Our target was a DUF861 domain-containing protein from Pseudomonadota: MIPFKLDMDRVPLDDWGTPEDIGAQSLGPAPRVAGKILFGTLDSPVSGGLYAATRGRYRVTYPFDEHATLLDGQLALTDEDNGRTVVYGPGDSWIIAAGSTIVWDIRSEGVRKSYLAVSPGAKAA

Our starting design was a 64-residue minibinder: PTLKEDMESIMRRAYPSLSGERQRVVRDFLAEKAKDPNLSISYYRGSLRKALGDEEFNRLKFPM

Predicted starting complex, target first:
């Protein structure tokens, strides 16, 4: 069991650099990104963990399905396919389907999420 | 594992089935890592993409 509690102390995260270092595109001054993979790997059918980013904006296309819960901060996500923007606070969650292009707008000093990423082939199998 | 460890593990596991050209990419990466213990995530990611090719690389679940 890997717990993700809203009131848990901050788990130390590894510095992953900027959105460009993980396959996204900054839309202004680059935020810093950090995380920890706690379940699975980059190439396993399912993986999950913690992700954090500082204030800023970036654009990313998801090659996998994601369920995530915001643990801290204020985040706006815009789906570029339909222009829909939703604002998330702690405890709010989303599902993003593989192939989606999303704009992340980190409106607080930082955000932290727990996530589960599922490869599309895992779903078909 | 860390993100860098995961990327290196993928390259090492793929190595026996890679073409000679892509095997050279992995060997060059390991040589650079031996010279510079502070290689960036971008360097790891770039080497991994060259070793696997775009199709396999684009299936990886880099956190975002």
């Amino acid at each position: 069991m890997i717990p993700f509690k809203l009131d848990m102390d901050r788990v130390p995260l590894d510095d992953w650099g900027t959105p460009e270092d993980i396959g996204a595109q900054s839309l202004g001054p680059a935020p810093r990104v950090a995380g920890k993979i706690l379940f699975g790997t980059l190439d396993s059918p399912v993986s999950g963990g913690l992700y954090a980013a500082t204030r800023g904006r970036y654009r990313v296309t998801y090659p996998f399905d994601e369920h995530a819960t915001l643990l801290d901060g204020q985040l706006a996500l815009t789906d570029e396919d339909n222009g829909r923007t939703v604002v998330y606070g702690p405890g709010d969650s989303w599902i993003i389907a593989a192939g989606s292009t999303i704009v992340w707008d980190i409106r607080s000093e930082g955000v932290r999420k727990s996530y589960l990423a599922v490869s599309p082939g895992a779903k078909a199998a | 594992p860390t993100l860098k460890e995961d990327m290196e593990s993928i390259m090492r596991r793929a190595y026996p089935s890679l073409s000679g050209e892509r095997q050279r990419v992995v060997r060059d990466f390991l040589a650079e890592k031996a010279k510079d213990p502070n290689l960036s995530i971008s360097y790891y990611r770039g080497s991994l993409r060259k070793a696997l090719g775009d199709e396999e690389f684009n299936r990886l679940k880099f956190p975002m």

The site combined the target's hydrophobic Trp16 and Leu42, its acidic Asp21 and Asp43, and a largely nonpolar patch around its Tyr62 and Phe64. The binder met these with its first and third helices and its C-terminal loop. Every structure and binding effect here was computed, not measured. Each step was compared with the baseline, the best design up to that point.

We began with M64Y. The binder's terminal methionine lay against target Val60, Tyr62, Pro63 and Phe64, its backbone hydrogen-bonded to Tyr58. With tyrosine there, binding was expected to fall sharply. No reliable pose emerged, though the polar hydroxyl may have suited this patch poorly.

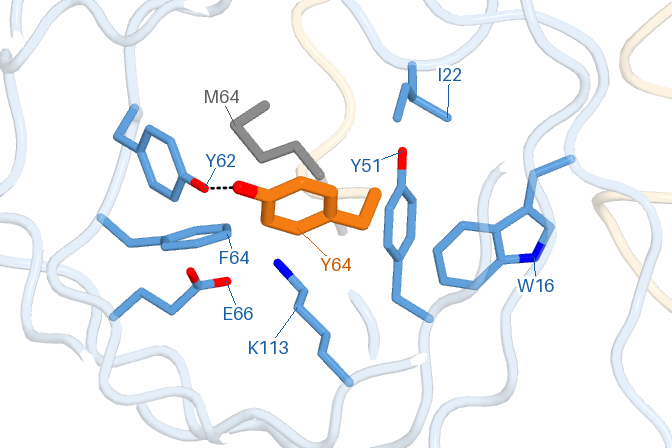
M64Y, with the old side chain gray, the new one orange, and target residues including Tyr62 and Phe64 blue. Dashes in these pictures mark polar contacts in a single prediction; the text counts only contacts that most of the models share.

Next came D6I, in the first helix. Asp6 touched target Thr41 and Leu42, hydrogen-bonded to the Leu42 backbone, and sat near the like-charged Asp43. The target was predicted to find this variant a much looser partner. The binder could not be placed confidently; perhaps the hydrogen bond mattered more than relief from repulsion.

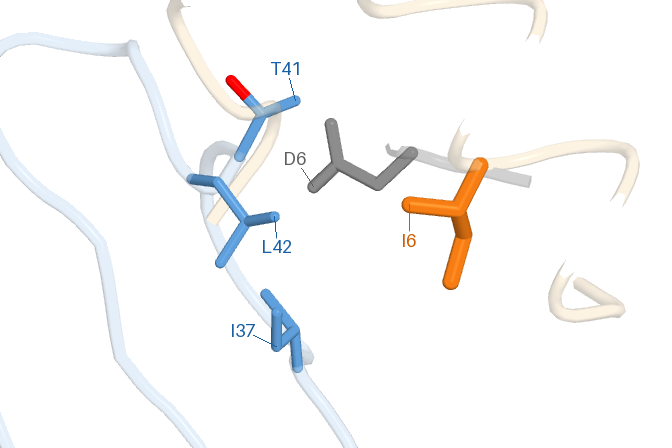
D6I, overlaid on the earlier pose, near target Thr41 and Leu42.

L3R replaced a leucine resting on target Trp16 and Leu42. This change greatly decreased modelled affinity and left the pose uncertain. A charged group was plausibly unwelcome between those hydrophobic side chains.

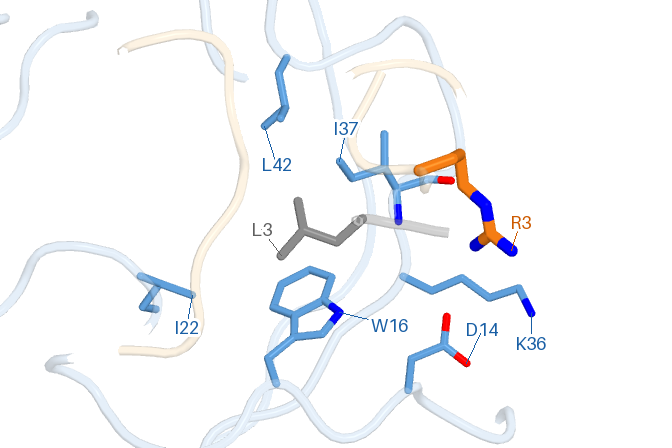
L3R, overlaid on the earlier pose, near target Trp16 and Leu42.

The next step combined P1M, I41V and K61P. Binder Pro1 grazed target Ile37, and Ile41 met target Trp16 and Asp21. Binder Lys61 lay along target Val46, Phe64 and Ala117 through Ser119, hydrogen-bonding to Ser119 and the backbones of Leu42 and Ser44. Predicted binding deteriorated badly. Met1 found no steady contact, Val41 kept only target Trp16, and Pro61 touched target Leu42 and Phe64 without hydrogen bonds. Proline lacks a backbone NH, making it a suspect, though its effect was not isolated.

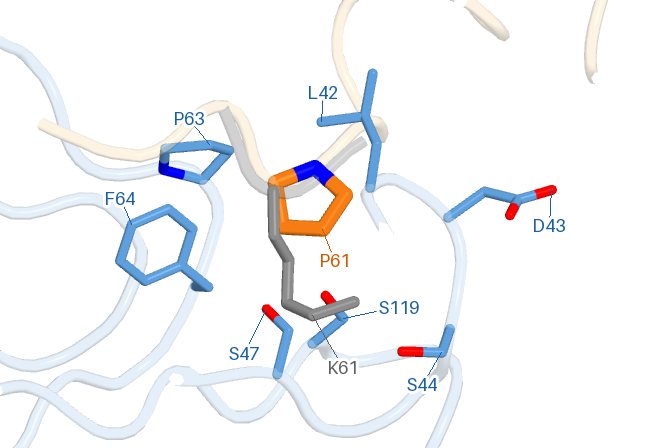
K61P near target Leu42, Ser44 and Phe64.

L3I, D6H and K61L then changed residues that all contacted target Leu42. Binding was expected to decrease relative to the baseline. Ile3 lost that contact, and His6 reached target Ile37 but gave up the hydrogen bond. Leu61 retained much of the packing, but hydrogen-bonded only backbone to backbone with target Leu42. Any of these losses could have contributed.

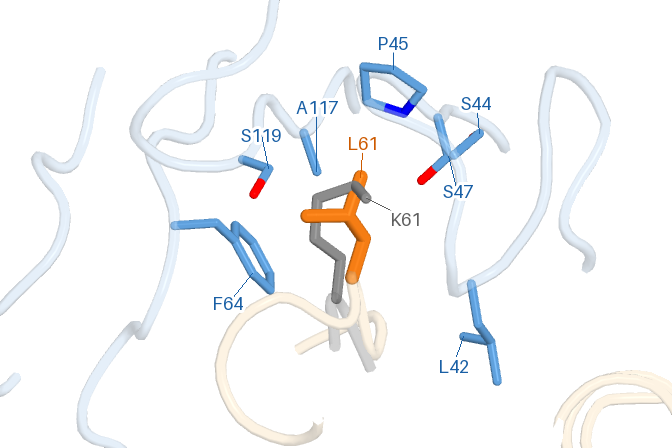
K61L near target Leu42, Phe64 and Ala117.

L3M, R45P and M64I altered the leucine on target Trp16, an arginine skimming target Glu20 through Gly23, and the methionine in the nonpolar patch. The result was a far looser predicted partner, with no dependable pose. Proline may have disrupted the third helix, but the substitutions could not be separated.

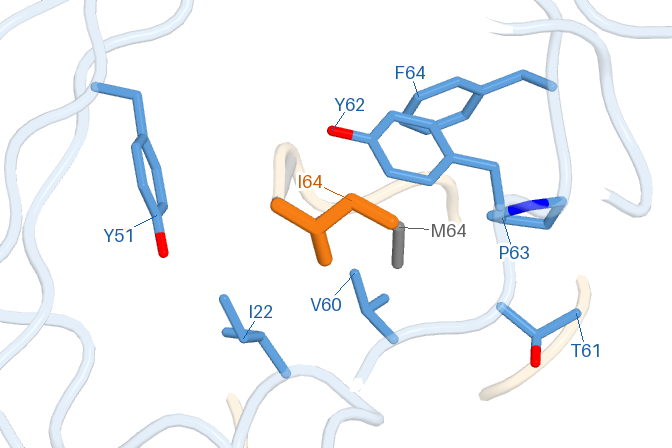
M64I near target Val60, Tyr62 and Phe64.

Still on the starting design, S42G removed a third-helix serine that hydrogen-bonded to target Asp21. The change increased computed affinity and entered the baseline. Gly42 bonded to that aspartate through its backbone, so losing the side chain may have let the helix settle more comfortably against it.

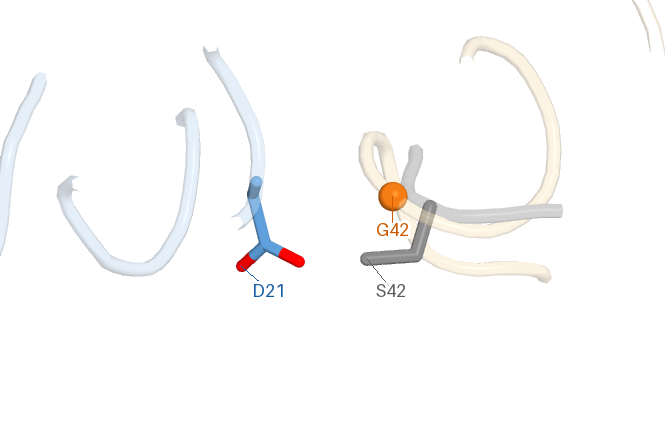
S42G beside target Asp21.

K61E reversed the charge of the lysine bonded to the target's Leu42 and Ser44 backbones. Predicted binding deteriorated severely, and no trustworthy pose remained. Glutamate's side chain cannot donate hydrogen bonds to backbone carbonyls, which probably hurt.

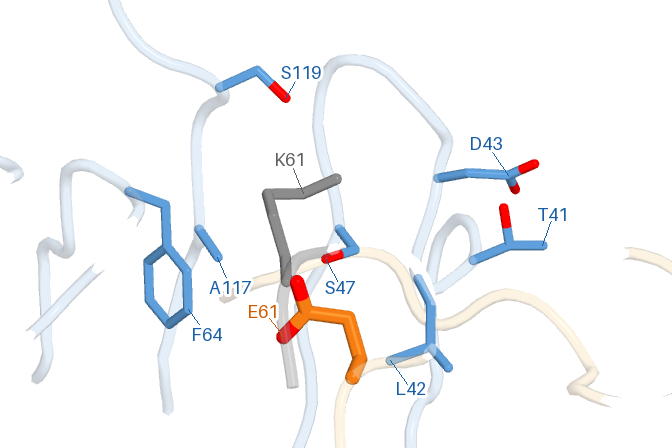
K61E, overlaid on the earlier pose, near target Leu42 and Asp43.

K61L, now alone, replaced the same lysine, which also lay against target Val46 and Phe64. Binding was expected to drop far below the baseline. The pose was unresolved, suggesting that hydrophobic bulk could not stand in for the amino group.

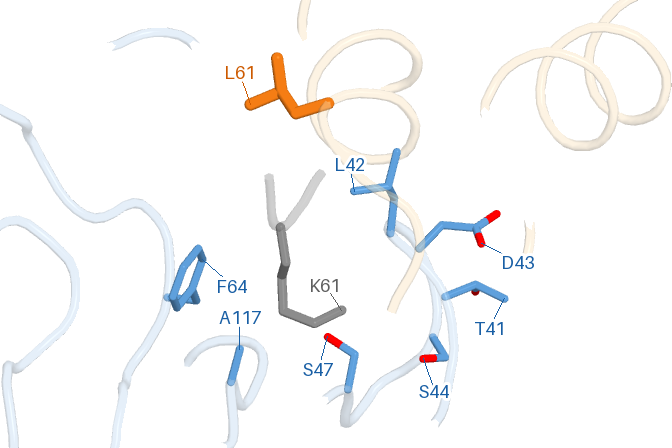
K61L, overlaid on the earlier pose, near target Ser44 and Phe64.

S40M, R45E and L60V came together. Ser40 brushed target Asp21, Arg45 leaned on target Ile22, and Leu60 covered target Leu42 and Asp43. The target was predicted to hold this variant much more loosely. Without a credible pose, repulsion between the new glutamate and target Glu20 and Asp21 was only one possibility.

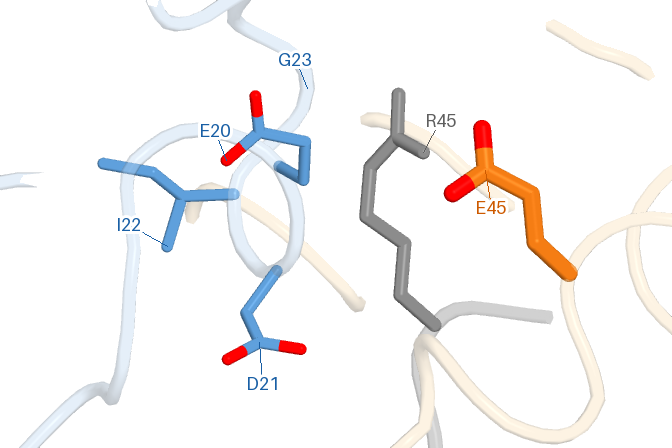
R45E, overlaid on the earlier pose, near target Glu20, Asp21 and Ile22.

F62I exchanged a loop phenylalanine lying on target Leu42. It raised modelled affinity and was carried forward with S42G. Ile62 touched both Ile22 and Leu42 of the target, while binder Arg45 gained target Gly23 and Lys61 gained target Ser47. The smaller, branched side chain may have seated the loop better, although Met64 lost its bond to target Tyr58.

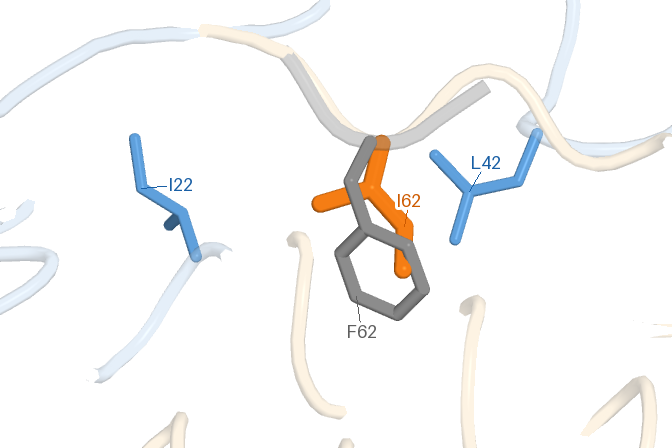
F62I with target Ile22 and Leu42.

Then came I41V, R59K and L60I. Ile41 sat on target Trp16 and Asp21, Arg59 scarcely reached the target, and Leu60 met target Leu42 and Asp43. Predicted binding improved, and all three joined the baseline. Val41 kept its partners, Lys59 stayed peripheral, and Ile60 retained only target Leu42. The Met64 backbone gained a hydrogen bond to target Tyr62, while some loop packing disappeared, including binder Ile62 on target Leu42. These contacts did not clearly explain the gain.

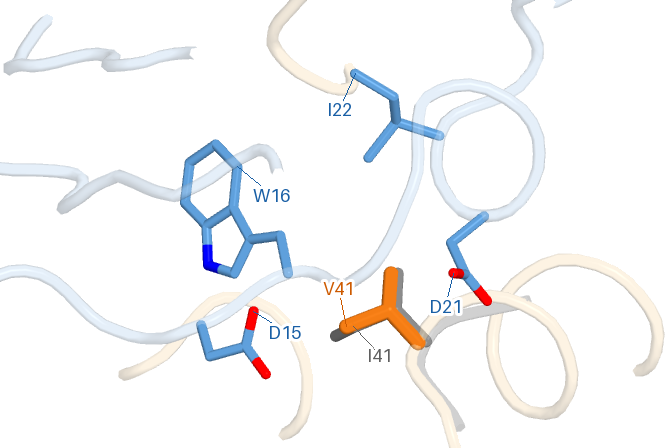
I41V near target Trp16 and Asp21.

P63I replaced the binder proline nestled against target Trp16 and Tyr115. Binding was expected to decline steeply, and the complex could not be modelled with confidence. Proline's rigid ring had probably helped shape the loop.

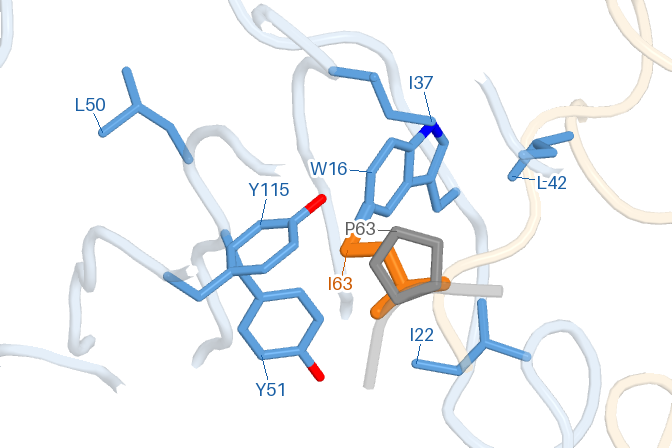
P63I near target Trp16 and Tyr115.

M64V shortened the residue covering target Val60, Tyr62, Pro63 and Phe64, its backbone now bonded to Tyr62 and Lys113. The target was predicted to find this an essentially unchanged partner, so methionine stayed. Valine kept the packing on target Val60 and Tyr62 and the bond to Lys113, which apparently sufficed.

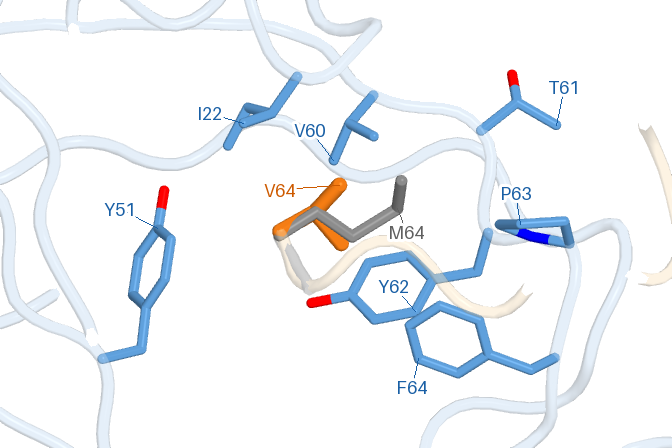
M64V near target Val60 and Tyr62.

V41L enlarged the valine touching target Trp16 and Asp21. This substitution lowered computed affinity. Leucine kept Trp16 but lost Asp21, and although binder Met7 and Pro63 gained contacts, a beta-branched shape seemed to fit better here.

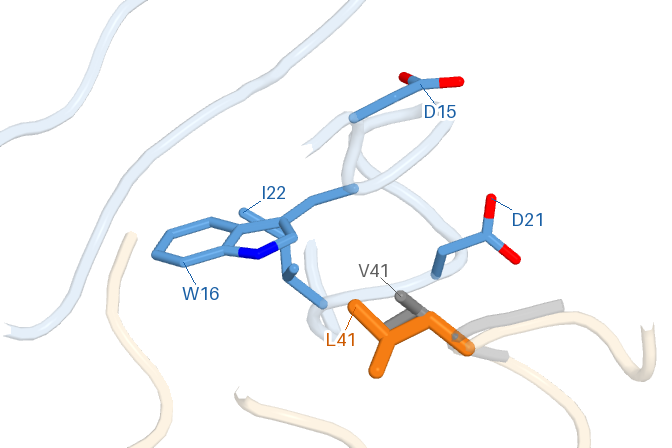
V41L near target Trp16 and Asp21.

V41I, K61N and M64F changed that same valine, the lysine reaching from target Leu42 to Ser119, and the methionine on target Tyr62. Predicted binding deteriorated greatly. Ile41 kept valine's contacts, and the new phenylalanine filled the patch without backbone hydrogen bonds. Asn61 lost target Val46, Ala117 and Val118 and the bond to Ser119, perhaps because it was too short.

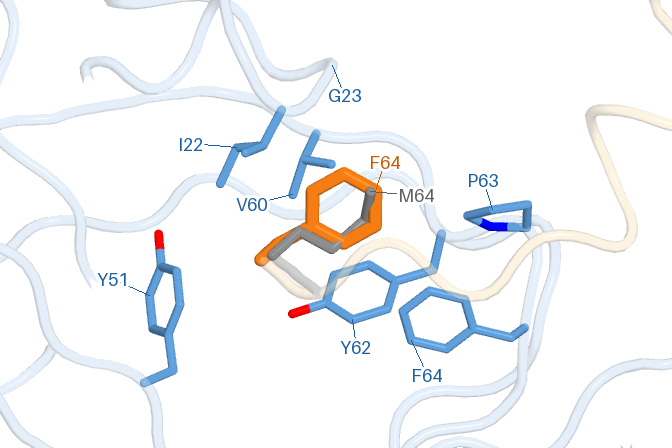
M64F near target Gly23, Tyr62 and Phe64.

M64F was also made alone, replacing the methionine spanning target Val60 and Tyr62 through Phe64. Binding was expected to stay about level, and the baseline stood. The ring kept those contacts and added target Ile22, while the backbone still bonded to Lys113. This suggested that the previous step's loss involved its other substitutions, and that tyrosine's earlier trouble was its hydroxyl, although the baseline then was different.

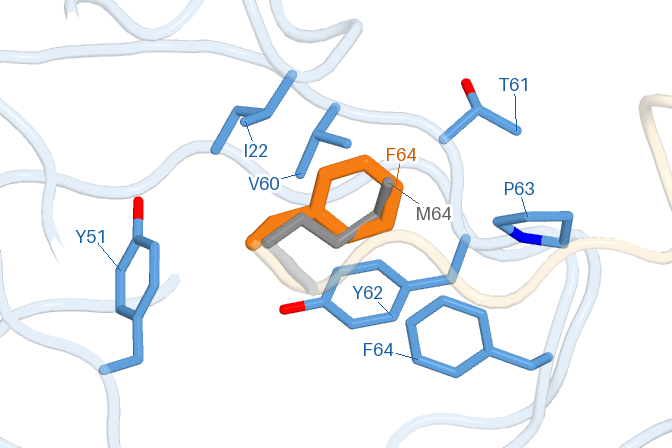
M64F near target Ile22, Val60 and Tyr62.

The best design overall carried I41V, S42G, R59K, L60I and F62I, and was predicted to bind far better than the start, with a confidently modelled interface: PTLKEDMESIMRRAYPSLSGERQRVVRDFLAEKAKDPNLSVGYYRGSLRKALGDEEFNKIKIPM

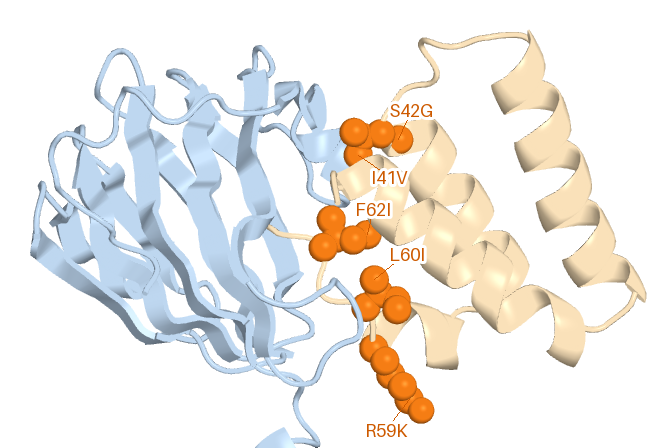
The final complex, with the target pale blue, the binder pale orange, and side chains differing from the start as orange spheres.

So what did this target want? In the binder's terminal loop, the predictions favored Lys61, with its long stem and hydrogen-bonding tip, followed by a branched Ile62 and a rigid Pro63. Position 64 accepted nonpolar methionine, valine or phenylalanine. In the first helix, they favored hydrophobic Leu3 against target Trp16 and Leu42, and Asp6 bonded to the target's backbone. In the third, they favored Gly42 beside target Asp21, and valine over leucine at 41. They argued against arginine at 3, isoleucine at 6 or 63, tyrosine at 64, and giving up the lysine at 61.